Scientist: How can an antibody grip an acidic loop and the partly hydrophobic helices beside it? That is the problem at this site on tail assembly protein Gp24 of Mycobacterium phage L5.

The target is: MTNVFTIDAFREEVKKKYAPVLIGLSDDVTVELKPLLKLGQKAREAVVEVFKEFADIPDLEEDDDDELVDEYSLQVCDIIAKAFRLIATKPKKLIAALDEEPDPRIRAELYAAVLNTWKRETQLGEAAPSPS

The starting Fv is: VH: QVQLVQSGAEVKKPGASVKVSCKASGYTSTYNAIHWVRQAPGQGLEWMGRIIIAFDIIKYAPRLQDRVTMTRDTSTSTVYMELSSLRSEDTAVYYCARRAKNHGTSTFYWGQGTTVTVSS VL: DVVMTQSPLSLPVTLGQPASISCKSSQSLLKKRRKSSLNWFQQRPGQSPRRLIYERPGMYSGVPDRFSGSGSGTDFTLKISRVEAEDVGVYYCMQFTRSPLTFGQGTRLEIK

A model of the two together, with the target as the first chain:
């Protein structure tokens, strides 16, 4: 049995912590989301404040009123857009691509999917890496 | 008719974790929040947090935020509440609850409750 | 956090007599675009809580006429005009106007 860990394997695991999250917008167009470890102190504090605003969204009380659900969905987009302006290298491009979706509900779910993918890849999804 | 069906009773030792499920049936809007509330024997109701399934928006009660994790499975309309580092004072009935519309009237529906007993 | 304070905490009542339960919030529960987000719940022994009154009388069907709710931004009252044996249980007020969701301590209603 060999139990050898290599410096190259360690380097790859360390580099994952600093890797951007890549969001493909179209053919050959990609936007990077900066990993949490590459944000400056002020940017990290601002992201925390956006996450507090996101967590504090009031419950939707009238979910059978299409206008209210649409307004709620657009509010979700507006809050998440604040996070994109802090973490994306090209936030206007990312937001414009997501805003091509005309349905406010689908748009909000796309915004949330991108943000939640970033959250998963940069902070809470970091488990101890296996050597390979 | 909205029904919230929770997983069965659990007995745990101090220091363990418990994961309770809550499956929504009937009314399936993912835009309503699912709240978790617990009640220790002979005590009042304590809010633990809530999750909005569609967006994975979660707010935890500050007193529990270091030990509680809420997750969701959108394909089954199921939410989960996991409480770690269990103590004897975590012995309680755990409820999920949600708002729902019925003919223009907003109501709160409660799950049947899941008894969690933490004993050494 | 909004603190909800109920009084009394214990309420023995003679059958057929009125009962009144007070609930006070530490902050106003008025919302700009919506009515008050205060509910009253009853919990019978060994059962899940059940909703009684969303806001005012007539807002939710299926609740007996003898139950009525009233109140303003911080002061709320649940009244039972004539207590019946089935009314025994613990009554909670709950607000969800502000995060987090908070409850009163509960009022135990018992028949003398």
């Amino acid at each position: 049995m060999t139990n050898v860990f290599t410096i190259d394997a360690f380097r790859e695991e360390v580099k994952k912590k600093y890797a951007p999250v890549l969001i493909g917008l179209s053919d050959d167009v990609t936007v990077e989301l900066k990993p949490l470890l590459k944000l400056g102190q002020k940017a990290r504090e601002a992201v925390v404040e956006v996450f507090k605003e996101f967590a504090d969204i009031p419950d939707l009380e009238e979910d059978d009123d299409d206008e209210l659900v649409d307004e709620y969905s657009l509010q979700v987009c507006d809050i998440i857009a604040k996070a994109f302006r802090l973490i994306a290298t090209k936030p206007k491009k990312l937001i414009a691509a997501l805003d091509e979706e005309p349905d406010p509900r689908i748009r909000a779910e796309l915004y949330a999917a991108v943000l939640n993918t970033w959250k998963r890849e940069t902070q809470l999804g970091e488990a101890a890496p296996s050597p390979s | 008719q909205v029904q919230l069906v929770q997983s069965g009773a659990e007995v745990k030792k101090p220091g363990a974790s418990v994961k309770v499920s809550c499956k929504a049936s009937g009314y399936t809007s993912t835009y309503n929040a699912i709240h978790w509330v617990r009640q220790a024997p002979g005590q009042g109701l304590e809010w633990m947090g809530r999750i909005i399934i569609a967006f994975d928006i979660i707010k935890y009660a500050p007193r529990l935020q270091d030990r509680v994790t809420m997750t969701r499975d959108t394909s089954t309309s199921t939410v989960y509440m996991e409480l770690s580092s269990l103590r004897s004072e975590d012995t309680a009935v755990y409820y999920c609850a949600r708002r729902a519309k019925n003919h223009g009237t907003s109501t709160f529906y409660w799950g049947q409750g899941t008894t969690v007993t933490v004993s050494s | 956090d909004v603190v909800m304070t109920q009084s009394p905490l214990s309420l023995p009542v003679t059958l057929g007599q009125p009962a009144s339960i007070s609930c006070k919030s530490s902050q106003s529960l008025l919302k700009k675009r919506r009515k008050s987000s205060l509910n009253w719940f009853q919990q019978r022994p060994g059962q899940s809580p059940r909703r009684l009154i969303y806001e005012r009388p007539g807002m939710y069907s299926g609740v007996p006429d003898r139950f009525s709710g009233s109140g303003s931004g911080t002061d709320f009252t649940l009244k039972i005009s004539r207590v019946e044996a089935e009314d025994v249980g613990v009554y909670y007020c709950m607000q969800f106007t502000r995060s987090p969701l908070t409850f009163g301590q509960g009022t135990r209603l018992e028949i003398k």

Colleague: All structures and binding effects here are computed, not measured. Numbering is sequential along each chain. Binder residues are marked heavy or light, and unmarked ones are the target's. Each mutant builds on the incumbent, the best design so far.

Scientist: What happens with heavy Ala54Asn/Lys101Tyr and light Arg34His?

Colleague: Heavy Ala54 grazes Glu109, heavy Lys101 pairs with Glu62 and Asp64, and light Arg34 with Glu61. The calculation strongly disfavors this mutant and cannot place it reliably. Removing positive charge beside the acidic loop may contribute.

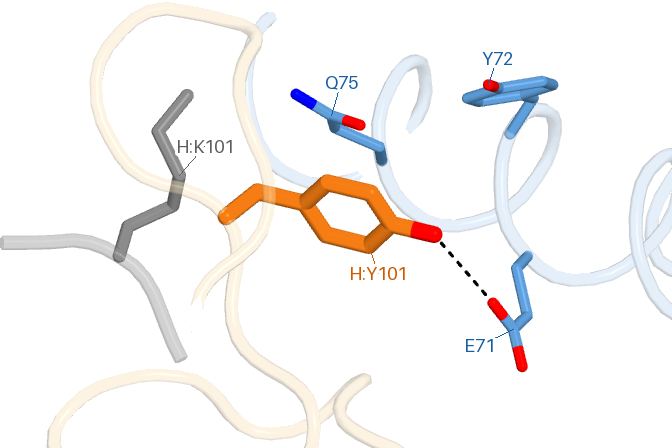
Heavy Lys101Tyr near Glu71, Tyr72 and Gln75, old binder overlaid, with the old side chain gray, the new orange and the target blue. Throughout, dashed lines are the polar contacts of just the one model drawn; only those that persist from model to model count as bonds in the text.

Scientist: And heavy Asn32Thr/Ser106Arg with light Ser99Asn?

Colleague: Heavy Asn32 hydrogen-bonds to Asp63, heavy Ser106 brushes Glu61, and light Ser99 lacks a lasting partner. Favored by the calculation, this becomes the incumbent. Light Asn99 hydrogen-bonds to Asp59, while heavy Thr32 and Arg106 make little contact. That bond may help, but no replacement is isolated.

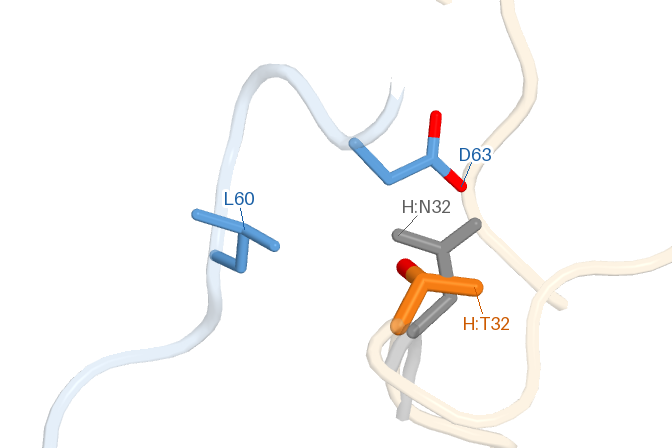
Heavy Asn32Thr near Leu60 and Asp63.

Scientist: What about heavy Tyr31Lys/Ile58Tyr/Arg106Tyr with light Arg33Val?

Colleague: Heavy Tyr31 rests against Val69 and Arg105 and hydrogen-bonds to Glu109. Heavy Ile58 grazes Ala55, and neither arginine holds a contact. The mutant is strongly disfavored, with a placement too uncertain to explain why.

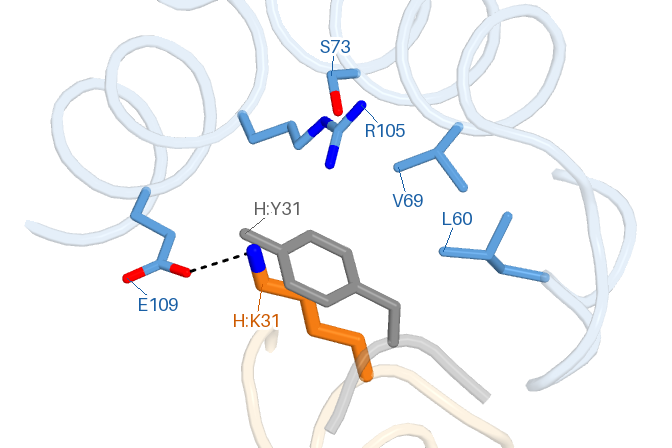
Heavy Tyr31Lys near Val69, Arg105 and Glu109.

Scientist: Heavy Asp56Glu alone?

Colleague: The aspartate hardly reaches Asn116. The calculation favors glutamate, which is carried forward. It lies against Asn116 and forms a salt bridge with Arg120, probably because the extra methylene brings its carboxylate within range.

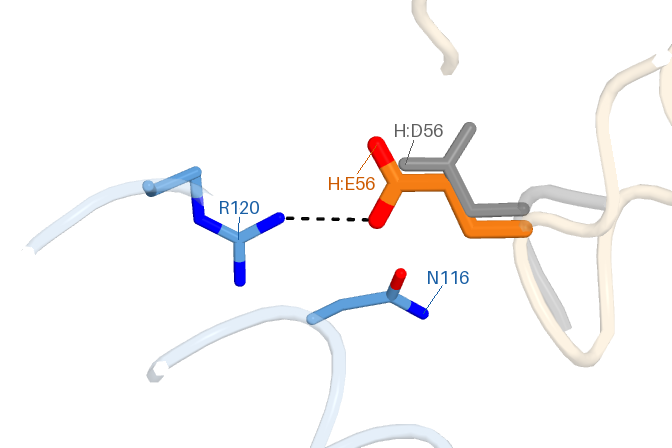
Heavy Asp56Glu beside Asn116 and Arg120.

Scientist: How does heavy Ala33Ser/Phe55Tyr/Ile57Leu fare?

Colleague: Heavy Ala33 brushes Asp59. Heavy Phe55 nestles among Tyr72, Val76, Ala108, Glu109 and Ala112, and heavy Ile57 meets target Phe54, Ile57 and Val76. This is strongly disfavored. The serine bonds to Asp59, but the binder shifts, tyrosine loses Glu109, and leucine loses target Ile57 and Val76. A poorer hydrophobic fit seems likely.

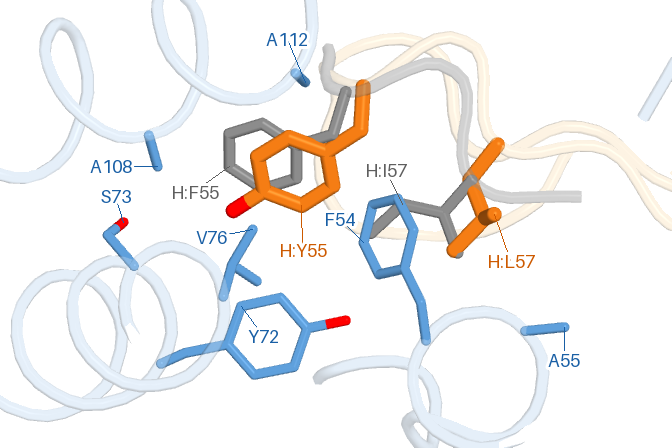
Heavy Phe55Tyr/Ile57Leu near Phe54, Tyr72 and Val76.

Scientist: And heavy Tyr31Lys/Ile58Thr with light Pro100Gln?

Colleague: The tyrosine touches Val69, Arg105 and Glu109, the isoleucine skims Ala55, and the proline has no regular partner. The calculation disfavors the combination. Heavy Lys31 meets Val69 and bonds backbone to backbone with Leu60, but the binder moves and heavy His35 and Arg50 lose their bonds to Asp59, a plausible cost.

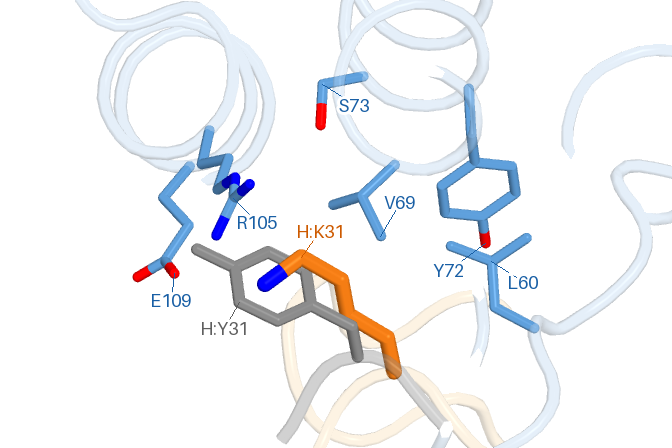
Heavy Tyr31Lys near Leu60, Val69 and Glu109.

Scientist: What of heavy Lys59Ile/Asn102Arg/His103Ala/Gly104Tyr?

Colleague: Heavy Lys59 pairs with target Asp56. Heavy His103 hydrogen-bonds to Asp64, which heavy Asn102 grazes, while the glycine is unengaged. The mutant is strongly disfavored. Heavy Arg102 gains salt bridges to Glu61 and Asp64, apparently too little to offset those lost bonds and a shifted binder.

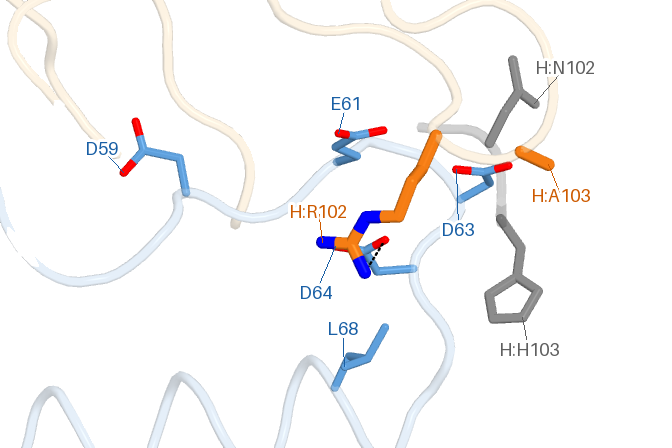
Heavy Asn102Arg/His103Ala near Glu61, Asp63 and Asp64, old binder overlaid.

Scientist: Heavy Ile57Leu by itself?

Colleague: The isoleucine sits against target Phe54, Ile57 and Val76. The calculation strongly disfavors leucine. It keeps Phe54, but the binder slides and it meets the terminal Ser132 instead. These side chains are isomers, so branching probably matters beyond hydrophobicity.

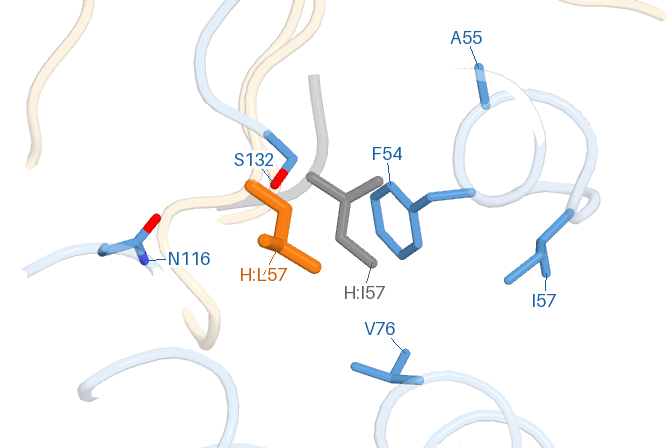
Heavy Ile57Leu near target Phe54, Ile57 and Ser132.

Scientist: And heavy Asn102Gln?

Colleague: Asparagine only brushes Asp64. The calculation is indifferent, so the incumbent stays. Glutamine touches Asp64 just as lightly, suggesting that a longer amide adds little.

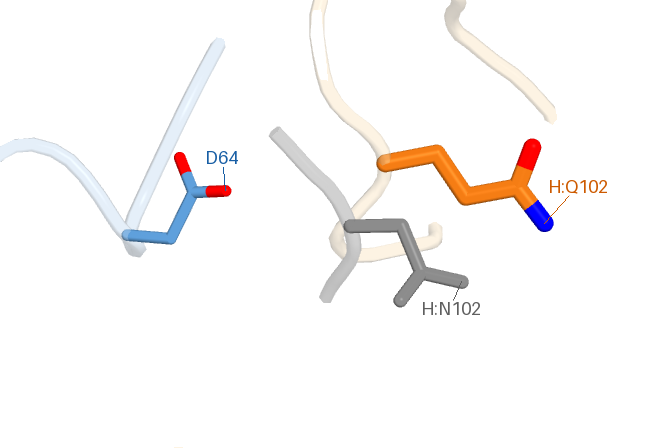
Heavy Asn102Gln beside Asp64.

Scientist: What about heavy Thr32Arg/Phe55Thr/Glu56Arg with light Asn99His?

Colleague: In order, the old residues contact Asp63, the helical patch around Val76, Arg120 and Asp59. This mutant is heavily disfavored, and no dependable arrangement emerges. Losing the ring and putting positive charge near Arg120 could both hurt.

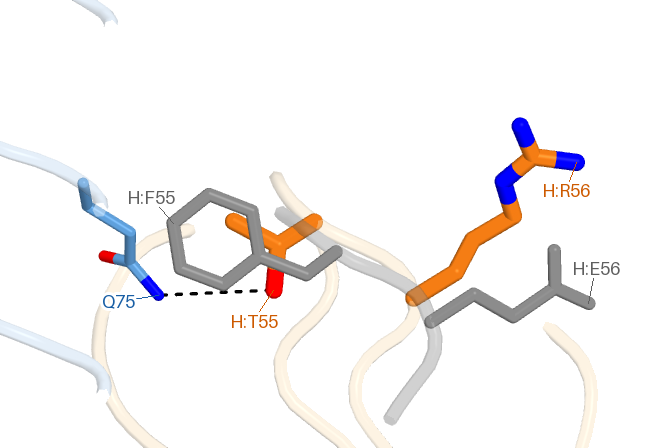
Heavy Phe55Thr/Glu56Arg near Gln75, old binder overlaid.

Scientist: And heavy Ser29Phe/Phe55Tyr/Ile57Leu/His103Asp?

Colleague: The serine touches Asp63, the histidine bonds to Asp64, and the hydrophobic pair covers Phe54, Tyr72 and Val76. The calculation strongly disfavors it, leaving its contacts uncertain. It includes the leucine that is costly alone, so the other replacements cannot be judged.

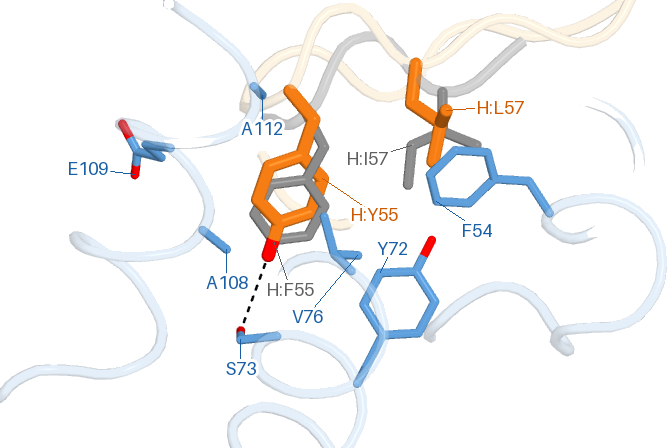
Heavy Phe55Tyr/Ile57Leu near Phe54, Tyr72 and Glu109.

Scientist: How about heavy Ala54His/His103Arg with light Lys31His?

Colleague: Heavy Ala54 skims Glu109, heavy His103 bonds to Asp64, and light Lys31 grazes Glu61. The set is strongly disfavored. Heavy His54 reaches Glu109 and the Arg105 backbone, while the other two find no stable partner. Heavy Tyr31 and Phe55 lose contacts with Glu109, perhaps through crowding.

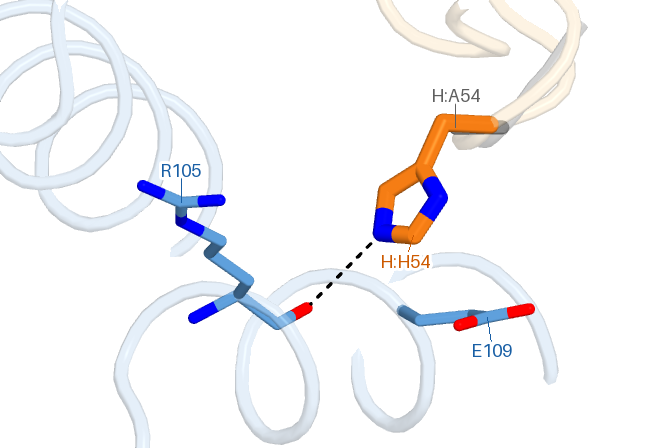
Heavy Ala54His beside Arg105 and Glu109.

Scientist: Heavy Arg99Lys?

Colleague: The arginine lightly touches Asp59, Leu60 and Glu61. Lysine is neither favored nor disfavored, and is not kept. It forms a salt bridge with Glu61, and heavy Lys101 gains others with Glu62 and Asp64. The contacts do not explain the lack of benefit.

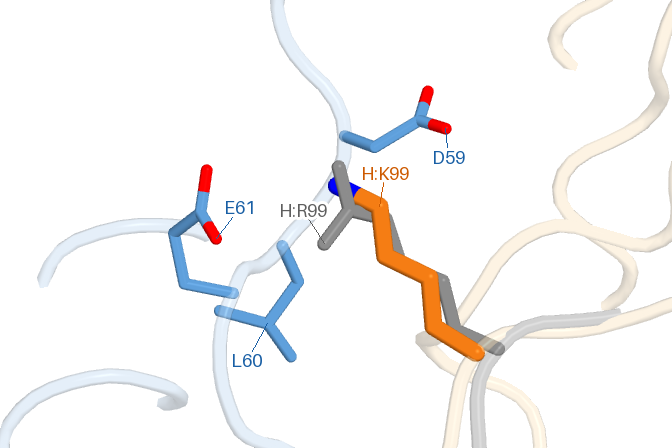
Heavy Arg99Lys near Asp59, Leu60 and Glu61.

Scientist: What does heavy Tyr31Leu do?

Colleague: The tyrosine lies against Val69 and Arg105 and bonds to Glu109. Leucine is strongly disfavored by the calculation. It touches Leu60 instead, and the binder shifts, pulling heavy Phe55 off Val76. This position may need reach and a hydrogen-bonding tip.

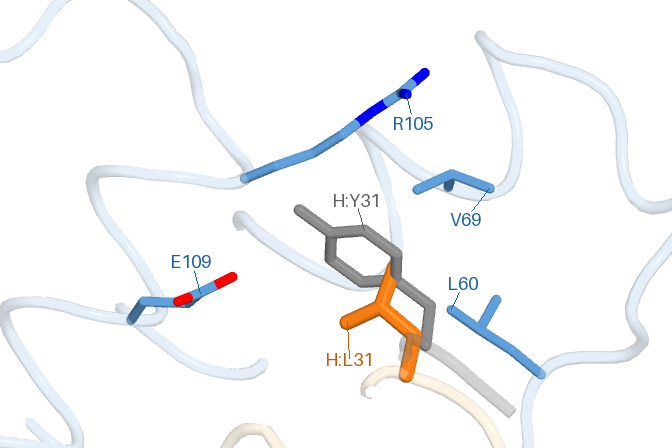
Heavy Tyr31Leu near Leu60, Val69 and Glu109.

Scientist: And heavy Tyr31Lys/Ala33Ser/Lys101Ala with light Arg98Gln?

Colleague: The tyrosine has those same partners. Heavy Ala33 grazes Asp59, heavy Lys101 skims Asp63 and Asp64, and light Arg98 is unengaged. The calculation favors this mutant, making it the incumbent. With the binder repositioned, heavy Lys31 lies along Leu60, Glu62 and Val69 and bonds to the backbones of Glu62 and Asp64. Heavy Ser33 meets Asp59, and the heavy Ala101 backbone bonds to Glu62. Since heavy Tyr31Lys also appears in disfavored mutants, its value probably depends on the accompanying replacements.

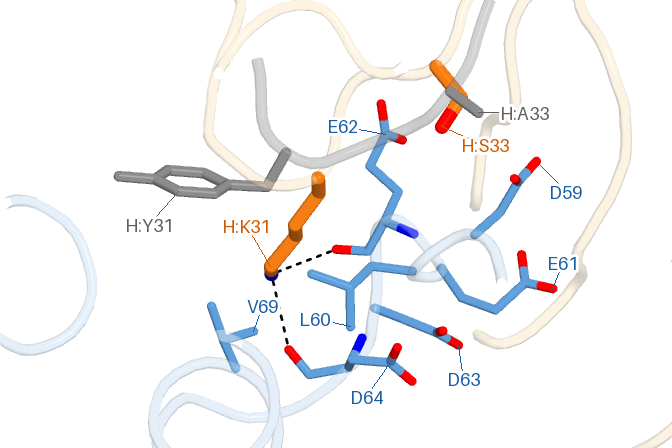
Heavy Tyr31Lys/Ala33Ser near Asp59, Glu62, Asp64 and Val69.

Scientist: What about heavy Gly104His?

Colleague: Glycine just brushes Asp63. Histidine is disfavored. It finds no lasting partner, and heavy Ala101 loses its bond to Glu62. Glycine may allow a loop shape that histidine disturbs.

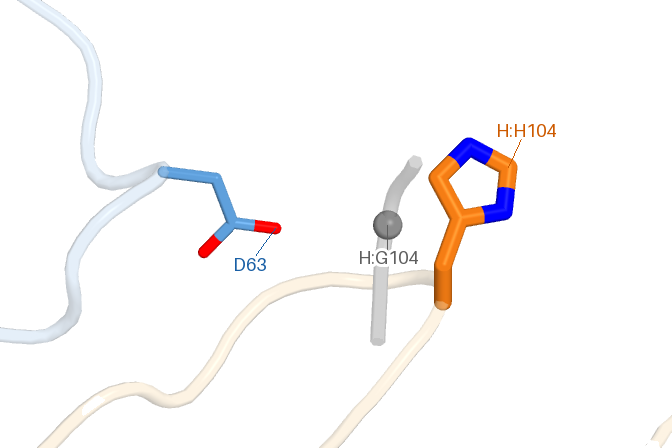
Heavy Gly104His beside Asp63.

Scientist: And the reversal, heavy Ser33Ala?

Colleague: Serine rests against Asp59. The calculation rates both about equally, so serine stays. Alanine also touches Asp59, suggesting that the hydroxyl is dispensable.

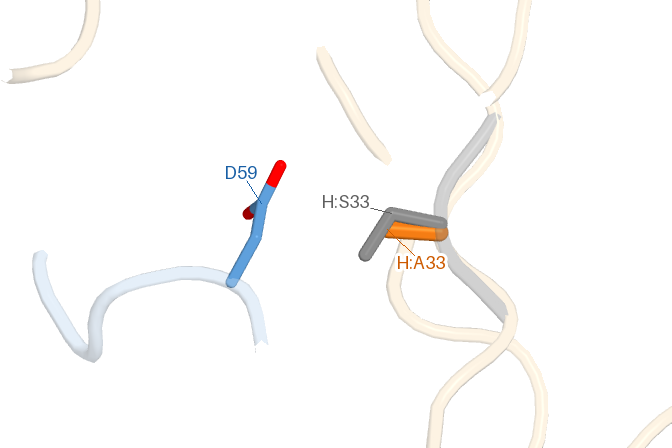
Heavy Ser33Ala beside Asp59.

Scientist: How does heavy Lys31Arg/Arg99Lys/Ala100His/Arg106Lys fare?

Colleague: Heavy Lys31 holds the acidic loop's backbone, and heavy Ala100 grazes Glu62. Heavy Arg99 now pairs with Asp59 and Glu61, and heavy Arg106 with Asp63 and Asp64. The mutant is strongly disfavored. Heavy Arg31 adds a salt bridge to Asp66 and heavy His100 bonds to Glu62, but the new lysines miss Asp59 and Asp64. Charge geometry may matter, though no single cause is clear.

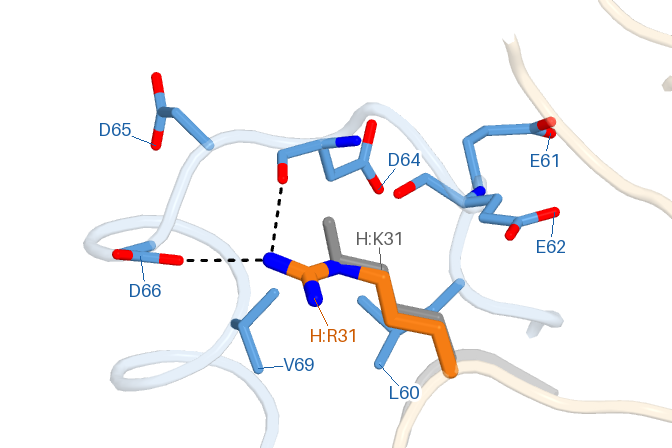
Heavy Lys31Arg near Glu62, Asp64 and Asp66.

Scientist: Which design is best overall?

Colleague: The incumbent, carrying heavy Tyr31Lys/Asn32Thr/Ala33Ser/Asp56Glu/Lys101Ala/Ser106Arg and light Arg98Gln/Ser99Asn. The calculation strongly favors it over the start and predicts its interface confidently.

Its sequence is: VH: QVQLVQSGAEVKKPGASVKVSCKASGYTSTKTSIHWVRQAPGQGLEWMGRIIIAFEIIKYAPRLQDRVTMTRDTSTSTVYMELSSLRSEDTAVYYCARRAANHGTRTFYWGQGTTVTVSS VL: DVVMTQSPLSLPVTLGQPASISCKSSQSLLKKRRKSSLNWFQQRPGQSPRRLIYERPGMYSGVPDRFSGSGSGTDFTLKISRVEAEDVGVYYCMQFTQNPLTFGQGTRLEIK

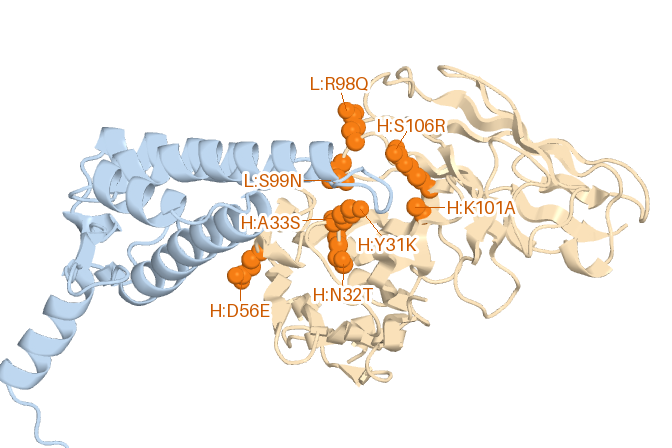
The final complex, target pale blue and binder pale orange, with side chains changed from the start as orange spheres.

Scientist: So what does this target want?

Colleague: At the helices, the predictions favor closely fitted hydrophobic side chains, heavy Phe55 and Ile57, with heavy Glu56 reaching Arg120 and heavy Lys59 pairing with target Asp56. Along the acidic loop they favor well-placed cations and hydrogen-bond donors: heavy Lys31 against the backbone, heavy His35 and Arg50 with light Asn99 around Asp59, and heavy Arg98, Arg99 and Arg106 with light Arg34 among the carboxylates.

They disfavor leucine at heavy 31 or 57 and histidine at heavy 104. Enlarging heavy Ala54 or replacing heavy Phe55 also looks risky, though that evidence comes only from combinations. Extra salt bridges do not guarantee better predicted binding, especially when existing contacts are displaced.